The site on this target, an Hpt domain-containing protein from Cupriavidus, is a helical surface where leucine, valine and methionine side chains lie beside small residues, polar groups and charges of both signs. A binder has to cover the greasy portion without depriving the polar neighbors of partners. The binder here is a 125-residue nanobody, numbered sequentially rather than by an antibody scheme. Every complex described is a computer model, and every binding outcome is a prediction drawn from it.

Target sequence: MTGRIGANDIGPALGGITRGDGALFRELVDRLLQAMAEDLAGLSRAVNAGDWRAAASHVHRIKGSGGLTRYPAMVAAAEDLEQALGRARPVAIRRRMPRFLEAAGALDAELRRLAIGTDAGDAASKSSIF

Starting nanobody: QVQLQESGGGLVQAGGSLRLSCAASGRYSEIFAMGWFRQAPGKEREFVAAIYVNFGTAKYVDSVKGRFTISRDNSKNTVYLEMNSLKPEDTAVYYCGASEPYRYGAISVSQFDYWGQGTQVTVSS

Modelled complex:
């Protein structure tokens, strides 16, 4: 793990992918937020049901979001949790979940900050549109 | 649709303890997180503690870490806030909140979908 890559590098990573296209950047941020919400909800239901295979699929997709945003803490926490899920070890899963949720929360928070940053100049006076 | 009812507030001396309860009715299984916020006179509502209901993982604001514990009763649709070593600056109306599926990394008032009416906690010096 390098100290040069963390949550504050998410914006530059997405900027590189979208090559300065602000509309595409905003769309990518919105899609990542939606995907994260769906997978975190699915993970919550899977854990409640003891369905470790379904839980692992959601964690794997969140790991993909961590990779896309070049957020190594998210990827590392996801890989760690995947190991416990793959062995269906409830105690290990519970011990590793807080680190995973902290990393996912940091990713979500930064994505929302980036979305708000793009909205502040454009959308405040147009909130009445459907 | 979730309705929240707080209880357990009251008057207590500095250094004392209280336990707040928040009972949820309706579709409790649709809740991702539940938490407590507080509002002192003349101040904005601030985050205190939250729990991810199916994970059991808790988060706290720094000023209450080590003194407050949030927990969930699996047999009831209820979360609790155990408040120990209370200080006069903990005096506030405490609100229970709940959120649907996780959408937010930061815990803030705007990210919770359902609210109780609040319970007063007063800590005398």
């Amino acid at each position: 793990m390098t100290g040069r890559i963390g949550a504050n590098d998410i914006g530059p990573a997405l900027g590189g992918i979208t090559r300065g296209d602000g509309a595409l950047f905003r769309e990518l941020v919105d899609r990542l937020l939606q995907a994260m919400a769906e997978d975190l909800a699915g993970l919550s239901r899977a854990v409640n049901a003891g369905d470790w295979r379904a839980a692992a699929s959601h964690v794997h997709r969140i790991k993909g979001s961590g990779g896309l945003t070049r957020y190594p803490a998210m990827v590392a926490a996801a890989e760690d949790l995947e190991q416990a899920l793959g062995r269906a070890r409830p105690v290990a899963i519970r011990r590793r979940m807080p680190r995973f949720l902290e990393a996912a929360g940091a990713l979500d928070a930064e994505l929302r900050r980036l979305a708000i940053g793009t909205d502040a100049g454009d959308a405040a006076s147009k909130s009445s549109i459907f | 649709q979730v309705q929240l009812q707080e209880s357990g507030g009251g008057l207590v001396q500095a250094g004392g303890s209280l336990r707040l309860s928040c009972a949820a009715s309706g579709r409790y299984s649709e809740i991702f997180a539940m938490g407590w916020f507080r509002q002192a006179p003349g101040k904005e509502r601030e985050f205190v503690a939250a729990i991810y209901v199916n994970f059991g993982t808790a988060k706290y604001v720094d000023s209450v870490k080590g003194r407050f514990t949030i927990s969930r009763d699996n047999s009831k649709n209820t979360v609790y806030l155990e408040m120990n070593s209370l200080k006069p600056e903990d005096t506030a109306v405490y609100y229970c909140g709940a959120s649907e599926p996780y959408r937010y990394g930061a815990i803030s008032v705007s990210q919770f979908d359902y609210w109780g009416q609040g319970t007063q906690v007063t800590v005398s010096s």

At the outset, the binder's CDR2 loop supplies much of the contact. Its Phe55 lies against target Leu43, Ser44, Val47, Met97 and Leu101, its Asn54 hydrogen-bonds to target Ser44, and its Thr57 meets target Pro98 and Leu101. Binder Phe32 in CDR1 rests on target Leu40 and Ser44, and binder Pro101 in CDR3 on target Ala41.

All swaps are in the binder. Each candidate is built from and compared with the baseline, the best design up to that point.

## Candidate 1

Asn54→Arg and Phe55→Tyr in CDR2, with Tyr102→Leu in CDR3, are predicted to impair binding. The model cannot place this variant reliably, so its contacts are unknown. Two of the swaps alter residues that engage target Ser44, whereas binder Tyr102 only grazes target Ala37, but the blame cannot be divided. The starting design remains the baseline.

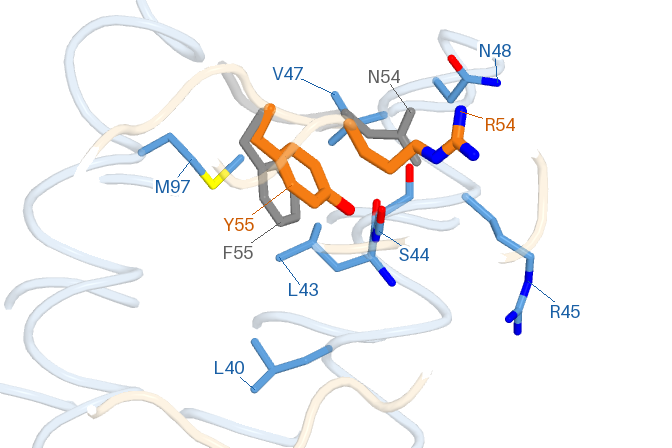
Phe55→Tyr and Asn54→Arg are overlaid on the earlier pose near target Ser44, Val47 and Asn48, with old side chains gray, new ones orange and target residues blue. Only one of the repeated predictions is pictured each time, with dashes for its possible hydrogen bonds; a bond that most other predictions lack is treated as absent in the text.

## Candidate 2

Tyr102→Phe alone is predicted to be beneficial. Where the tyrosine brushes target Ala37, the phenylalanine settles against target Leu40, Ala104 and Gly105. Removing the hydroxyl probably makes the ring easier to bury on this nonpolar surface. Binder Phe32 gives up target Leu40 and binder Thr57 gives up target Leu101, but the trade is favorable and Phe102 enters the baseline.

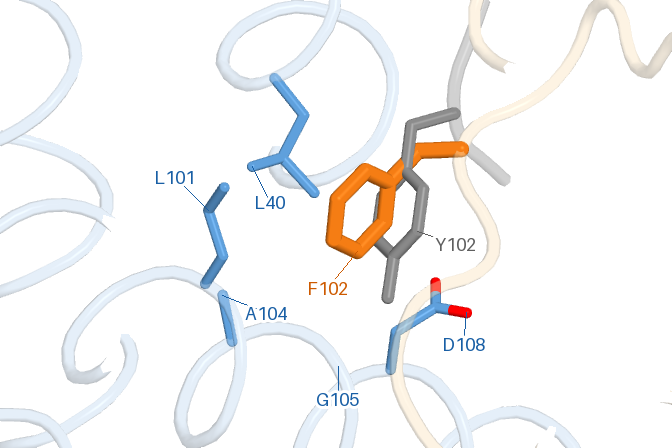
Tyr102→Phe is shown with target Leu40, Ala104 and Gly105.

## Candidate 3

Pairing Asn54→Gln with Tyr104→Glu in CDR3 is predicted to impair binding severely. No dependable pose emerges. Glutamine keeps the amide but adds a carbon, which may misplace it relative to target Ser44. Glutamate puts a negative charge where the tyrosine lay against target Leu101 and the acidic Glu102. Either could be harmful, and neither is kept.

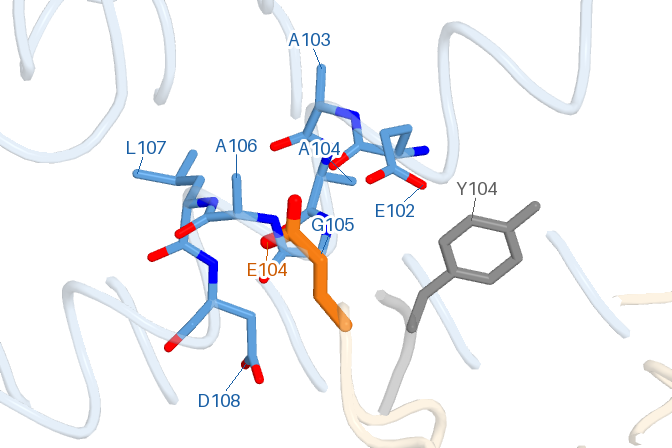
Tyr104→Glu is overlaid on the earlier pose beside target Glu102, Gly105 and Asp108.

## Candidate 4

Phe55→Thr together with Gly105→Arg in CDR3 is predicted to be strongly deleterious. Again the binder has no reliable placement. Threonine seems too small and polar to replace a ring spanning target Leu43, Val47, Met97 and Leu101. Binder Gly105 has no stable contact to lose, though the arginine could still contribute. The baseline stands.

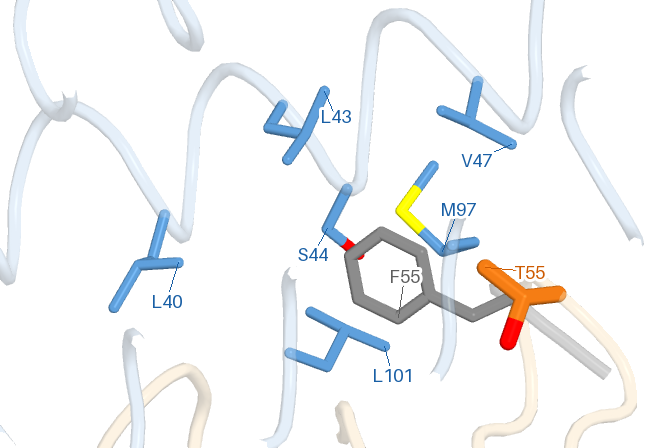
Phe55→Thr is overlaid on the earlier pose among target Leu43, Val47, Met97 and Leu101.

## Candidate 5

Three CDR3 swaps, Phe102→Tyr, Gly105→Arg and Phe112→Tyr, are predicted to impair binding. The pose moves, and binder Tyr102 only skims target Ala37, Ala41 and Arg112. Binder Arg105 grazes target Ala109, while binder position 112 stays out of steady contact.

Binder Phe32, Tyr52 and Tyr104 gain contacts with target Leu40, Leu101 and Asp108, respectively, although Tyr104 leaves Leu101. Given candidate 2, the restored hydroxyl at 102 is a likely contributor. All three swaps are dropped.

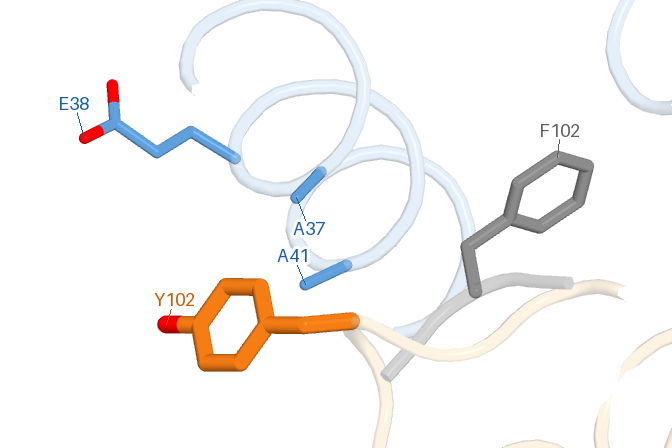
Phe102→Tyr is shown near target Ala37, Glu38 and Ala41, with the old binder overlaid on the new pose.

## Candidate 6

For Asn54→Thr on its own, the prediction is a large loss of binding. The asparagine hydrogen-bonds to target Ser44 and nestles against Asn48, whereas the variant yields no trustworthy pose. Threonine can also form hydrogen bonds, but it is shorter and branched, so polarity alone is apparently not enough. Asn54 stays.

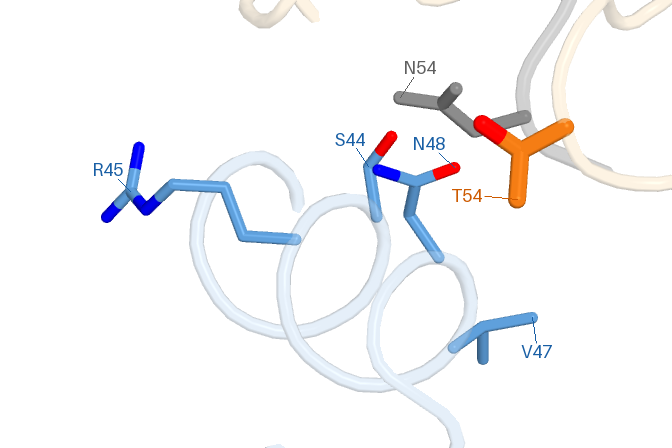
Asn54→Thr is shown with target Ser44, Arg45, Val47 and Asn48.

## Candidate 7

Thr57→Val in CDR2 and Tyr104→Pro in CDR3 are together predicted to improve binding. Valine has threonine's shape with a methyl in place of the hydroxyl, and it extends the contact from target Pro98 to Met97 and Leu101 as well. Binder position 104 moves from target Leu101 and Glu102 onto Leu40, Ala104 and Gly105, where the small target residues could suit a compact ring. Both changes make chemical sense, but their shares are unknown. Both join the baseline.

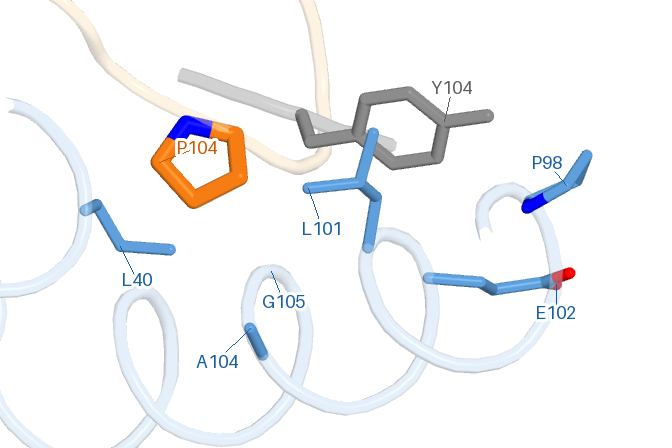
Tyr104→Pro is shown with target Leu40, Leu101, Glu102, Ala104 and Gly105.

## Candidate 8

Asn54→Arg, this time alone, is predicted to be highly deleterious. The baseline's hydrogen bond to target Ser44 and contact with Asn48 give way to an uncertain pose. A long, charged side chain presumably cannot reproduce the amide's close fit, which may also account for part of candidate 1. The swap is discarded.

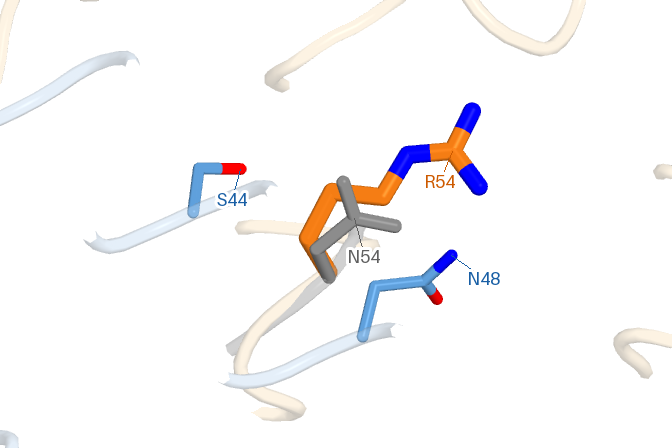
Asn54→Arg is shown beside target Ser44 and Asn48.

## Candidate 9

Phe102→Leu is predicted to be roughly neutral. In the current baseline the ring touches target Leu40 and Leu101, and leucine retains only Leu40. This suggests that a nonpolar group against Leu40 matters more than aromaticity. With no clear gain, the baseline keeps Phe102.

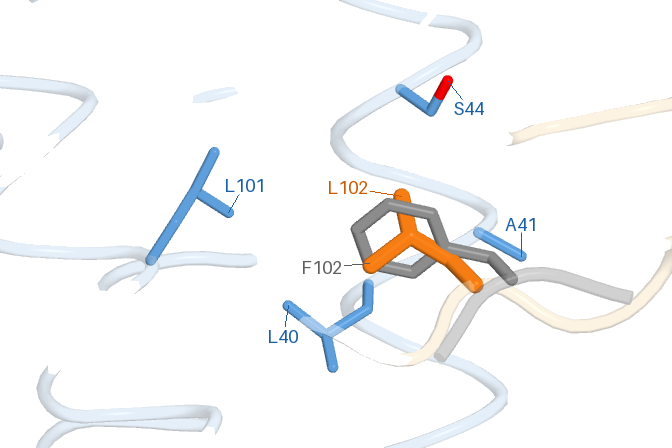
Phe102→Leu is shown with target Leu40, Ala41, Ser44 and Leu101.

## Candidate 10

Combining Asn54→Tyr with Gly105→Asp is predicted to impair binding greatly. The model offers no reliable arrangement. Tyrosine replaces the amide that bonds to target Ser44, and aspartate replaces a glycine that only brushes target Leu101 and Gly105. Earlier results cast suspicion on position 54, though this pair cannot settle the matter. The baseline is unchanged.

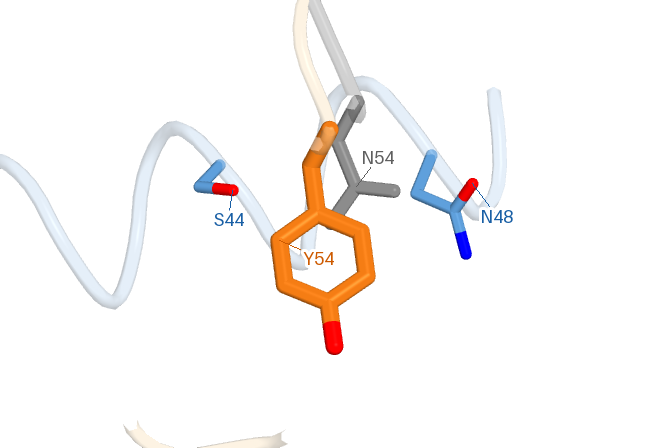
Asn54→Tyr is shown next to target Ser44 and Asn48.

## Candidate 11

Pro101→Thr, Gly105→Asp and Ala106→Pro, all in CDR3, are predicted to be beneficial as a set. None of the new residues holds a steady contact with the target, so direct contacts do not explain the gain. Their neighbors do change: binder Phe102 adds target Ala41 and Ser44, and binder Pro104 adds target Asp108. Moving a proline and removing a flexible glycine may reshape the loop to present these residues better. All three are carried forward.

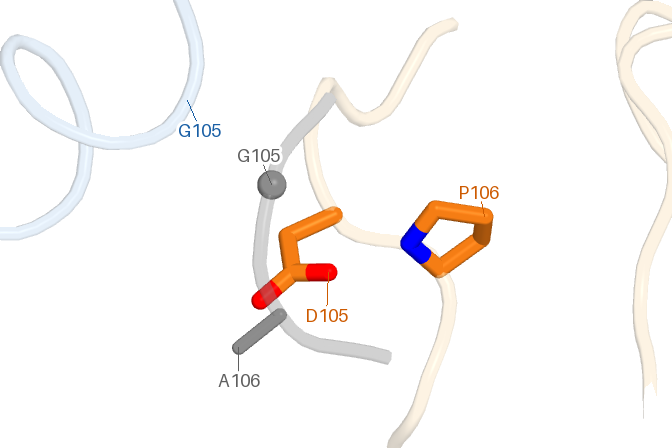
Gly105→Asp and Ala106→Pro are shown with the target's Gly105.

## Candidate 12

Asn54→Tyr by itself is predicted to impair binding sharply. In this baseline the asparagine hydrogen-bonds to both the side chain and the backbone of target Ser44. Tyrosine still touches target Asn48 but makes neither bond, the likeliest cause of the drop. Binder Glu30 in CDR1 also loses its packing against target Arg45, and a new contact between binder Arg103 and target Arg112 does not compensate. The swap is set aside.

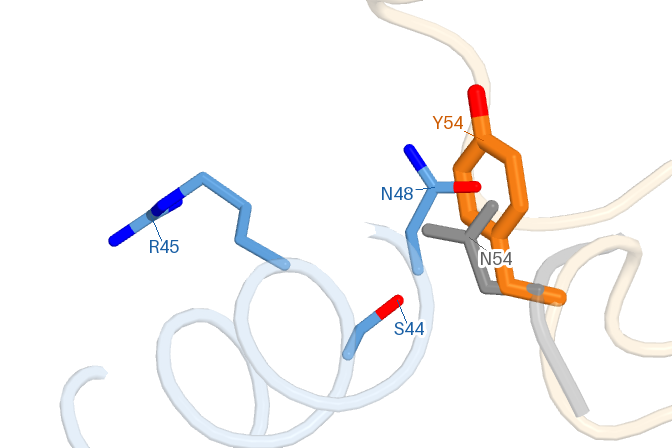
Asn54→Tyr is shown with target Ser44, Arg45 and Asn48.

## Candidate 13

A large penalty is predicted for Asn54→Phe combined with Phe55→Val. Binder Phe54 lies against target Ser44 and Val47 but has no side-chain group for the hydrogen bonds. Binder Val55 reaches only target Met97, giving up Leu43, Ser44, Val47 and Leu101. Binder Glu30 loses its salt bridge to target Arg45, and binder Phe102 leaves target Ser44. A ring one position earlier apparently cannot stand in for the original pair, which is retained.

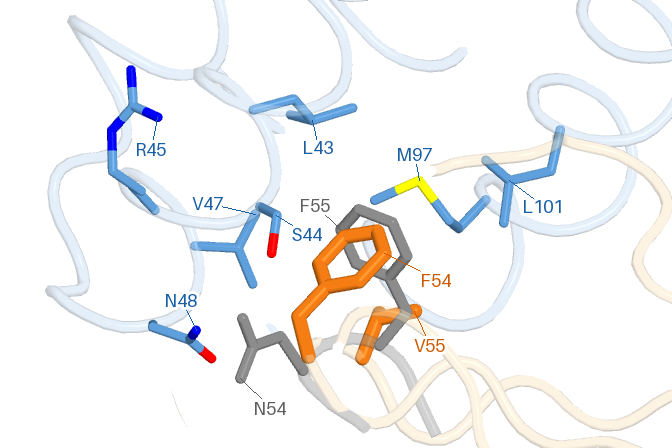
Phe55→Val and Asn54→Phe are shown among target Leu43, Ser44, Val47, Met97 and Leu101.

## Candidate 14

Ala33→Arg in CDR1, with Phe102→Tyr and Pro104→Phe, is predicted to be deleterious. Binder position 33 has no lasting contact in either form. Binder Tyr102 keeps target Leu40 but loses Ala41, Ser44 and Leu101, while binder Phe104 trades target Asp108 for Leu101 and Ala104. Binder Asn54 gains packing on target Ser44, but the salt bridge from binder Glu30 to target Arg45 disappears. Tyrosine again looks less suitable at 102, although it is not isolated here. Nothing is carried forward.

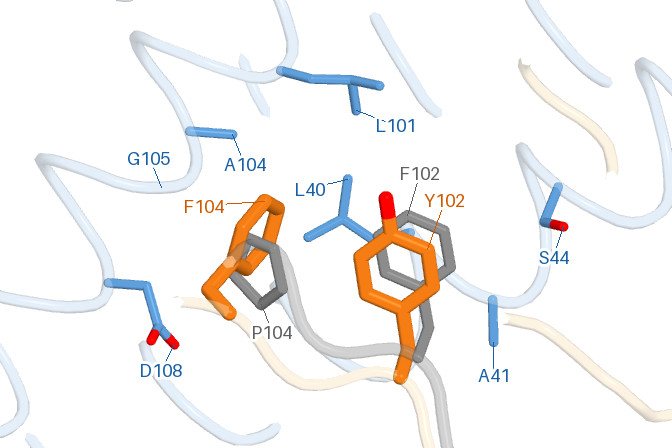
Pro104→Phe and Phe102→Tyr are shown with target Leu40, Ala41, Leu101 and Asp108.

## Candidate 15

Tyr52→Phe in CDR2 is predicted to improve binding. Both rings rest on target Leu101, and the one without a hydroxyl is plausibly the better neighbor for a leucine. The benefit may also be indirect, because binder Arg103 now forms a salt bridge with target Asp108 and lies against target Arg112. Phe52 becomes part of the baseline.

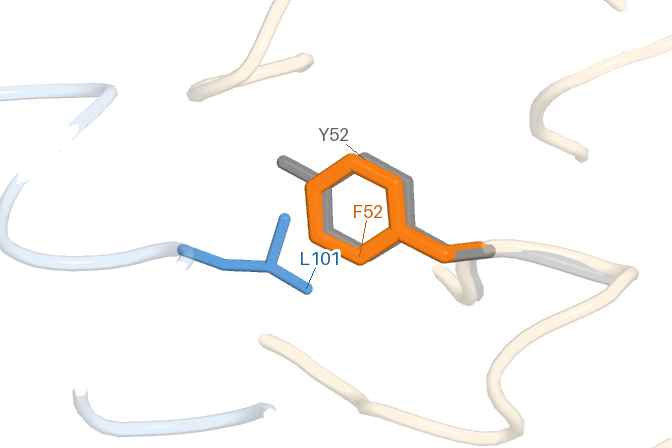
Tyr52→Phe is shown against target Leu101.

## Candidate 16

On the updated baseline, Asn54→Tyr is predicted to be strongly deleterious once more. Tyrosine keeps the contact with target Asn48 but loses the hydrogen bonds and packing at Ser44. Gains elsewhere do not seem to make this interaction dispensable, and Asn54 remains.

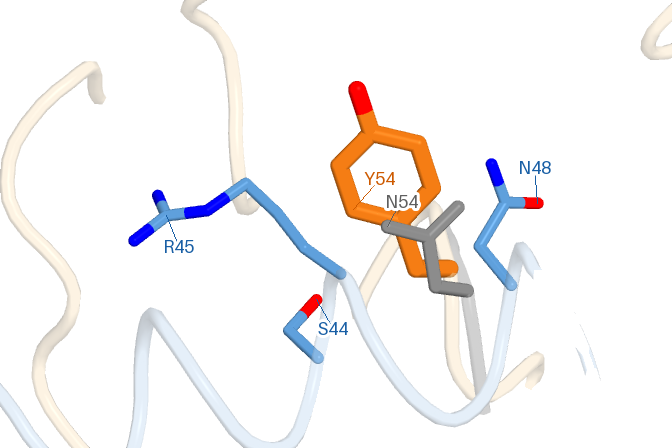
Asn54→Tyr is shown beside target Ser44, Arg45 and Asn48.

## Candidate 17

The charge reversal Arg103→Asp in CDR3 is predicted to impair binding. Arginine pairs with target Asp108 and packs against target Arg112 despite their shared charge. Aspartate gains no bridge to Arg112 and instead sits close to Asp108, probably turning attraction into repulsion. Binder Asn54 also loses its bond to the backbone of target Ser44. The baseline keeps Arg103.

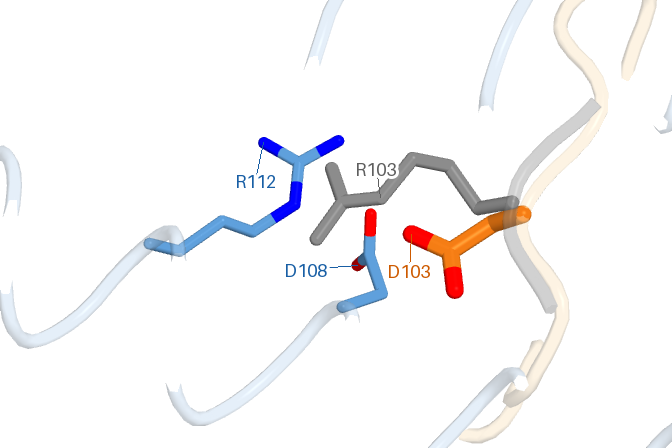
Arg103→Asp is shown with target Asp108 and Arg112.

## Candidate 18

Pro104→Met is predicted to impair binding heavily. Proline fits against target Leu40, Ala104, Gly105 and Asp108, while methionine touches only target Leu101. Both are nonpolar, so the difference probably lies in proline's compact shape and its restraint on the loop backbone. The swap is not adopted.

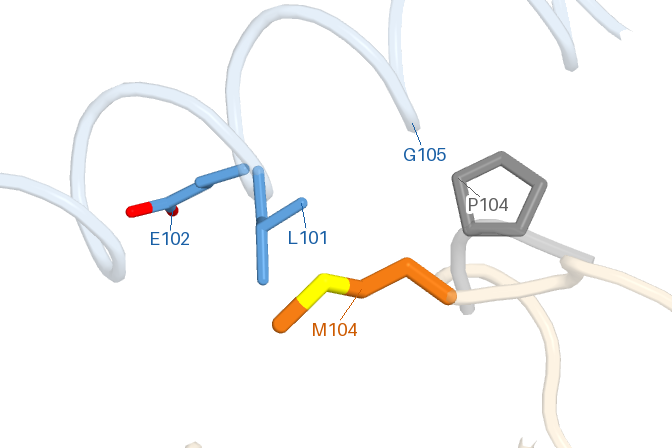
Pro104→Met is shown near target Leu101, Glu102 and Gly105, with the old binder overlaid on the new pose.

## The resulting design

The best design overall is candidate 15, which carries Tyr52→Phe, Thr57→Val, Pro101→Thr, Tyr102→Phe, Tyr104→Pro, Gly105→Asp and Ala106→Pro. It is predicted to bind far better than the starting nanobody, and its interface is modeled with confidence.

Final nanobody: QVQLQESGGGLVQAGGSLRLSCAASGRYSEIFAMGWFRQAPGKEREFVAAIFVNFGVAKYVDSVKGRFTISRDNSKNTVYLEMNSLKPEDTAVYYCGASETFRPDPISVSQFDYWGQGTQVTVSS

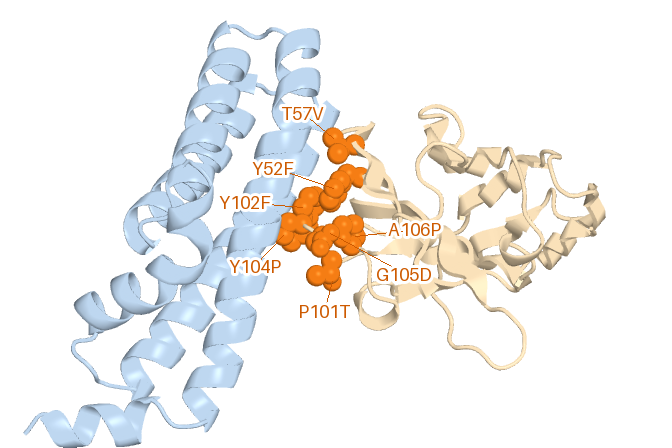
The whole final complex shows the target in pale blue and the binder in pale orange, with side chains that differ from the start as orange spheres.

## What the target wants

The predictions favor a precise polar contact next to broad nonpolar coverage. Binder Asn54 supplies the first by hydrogen-bonding to target Ser44, and every candidate replacing it is predicted to bind worse. Binder Phe55 spreads over target Leu43, Val47, Met97 and Leu101, supported by Phe52 and Val57, though positions 55 and 57 are only ever changed alongside others.

In CDR3, the models prefer a nonpolar residue at 102 against target Leu40, with leucine about equal to phenylalanine where tested, and a compact proline at 104 over target Ala104 and Gly105. At the edges, binder Arg103 complements target Asp108, and binder Glu30, never swapped, pairs with target Arg45. Loop residues without direct contacts may also help by shaping CDR3.

The predictions argue against replacing the binder's Asn54, adding a hydroxyl to the rings at 52 or 102, putting an acid at 103 or using flexible methionine at 104. With less certainty, they also disfavor shrinking the side chain at 55.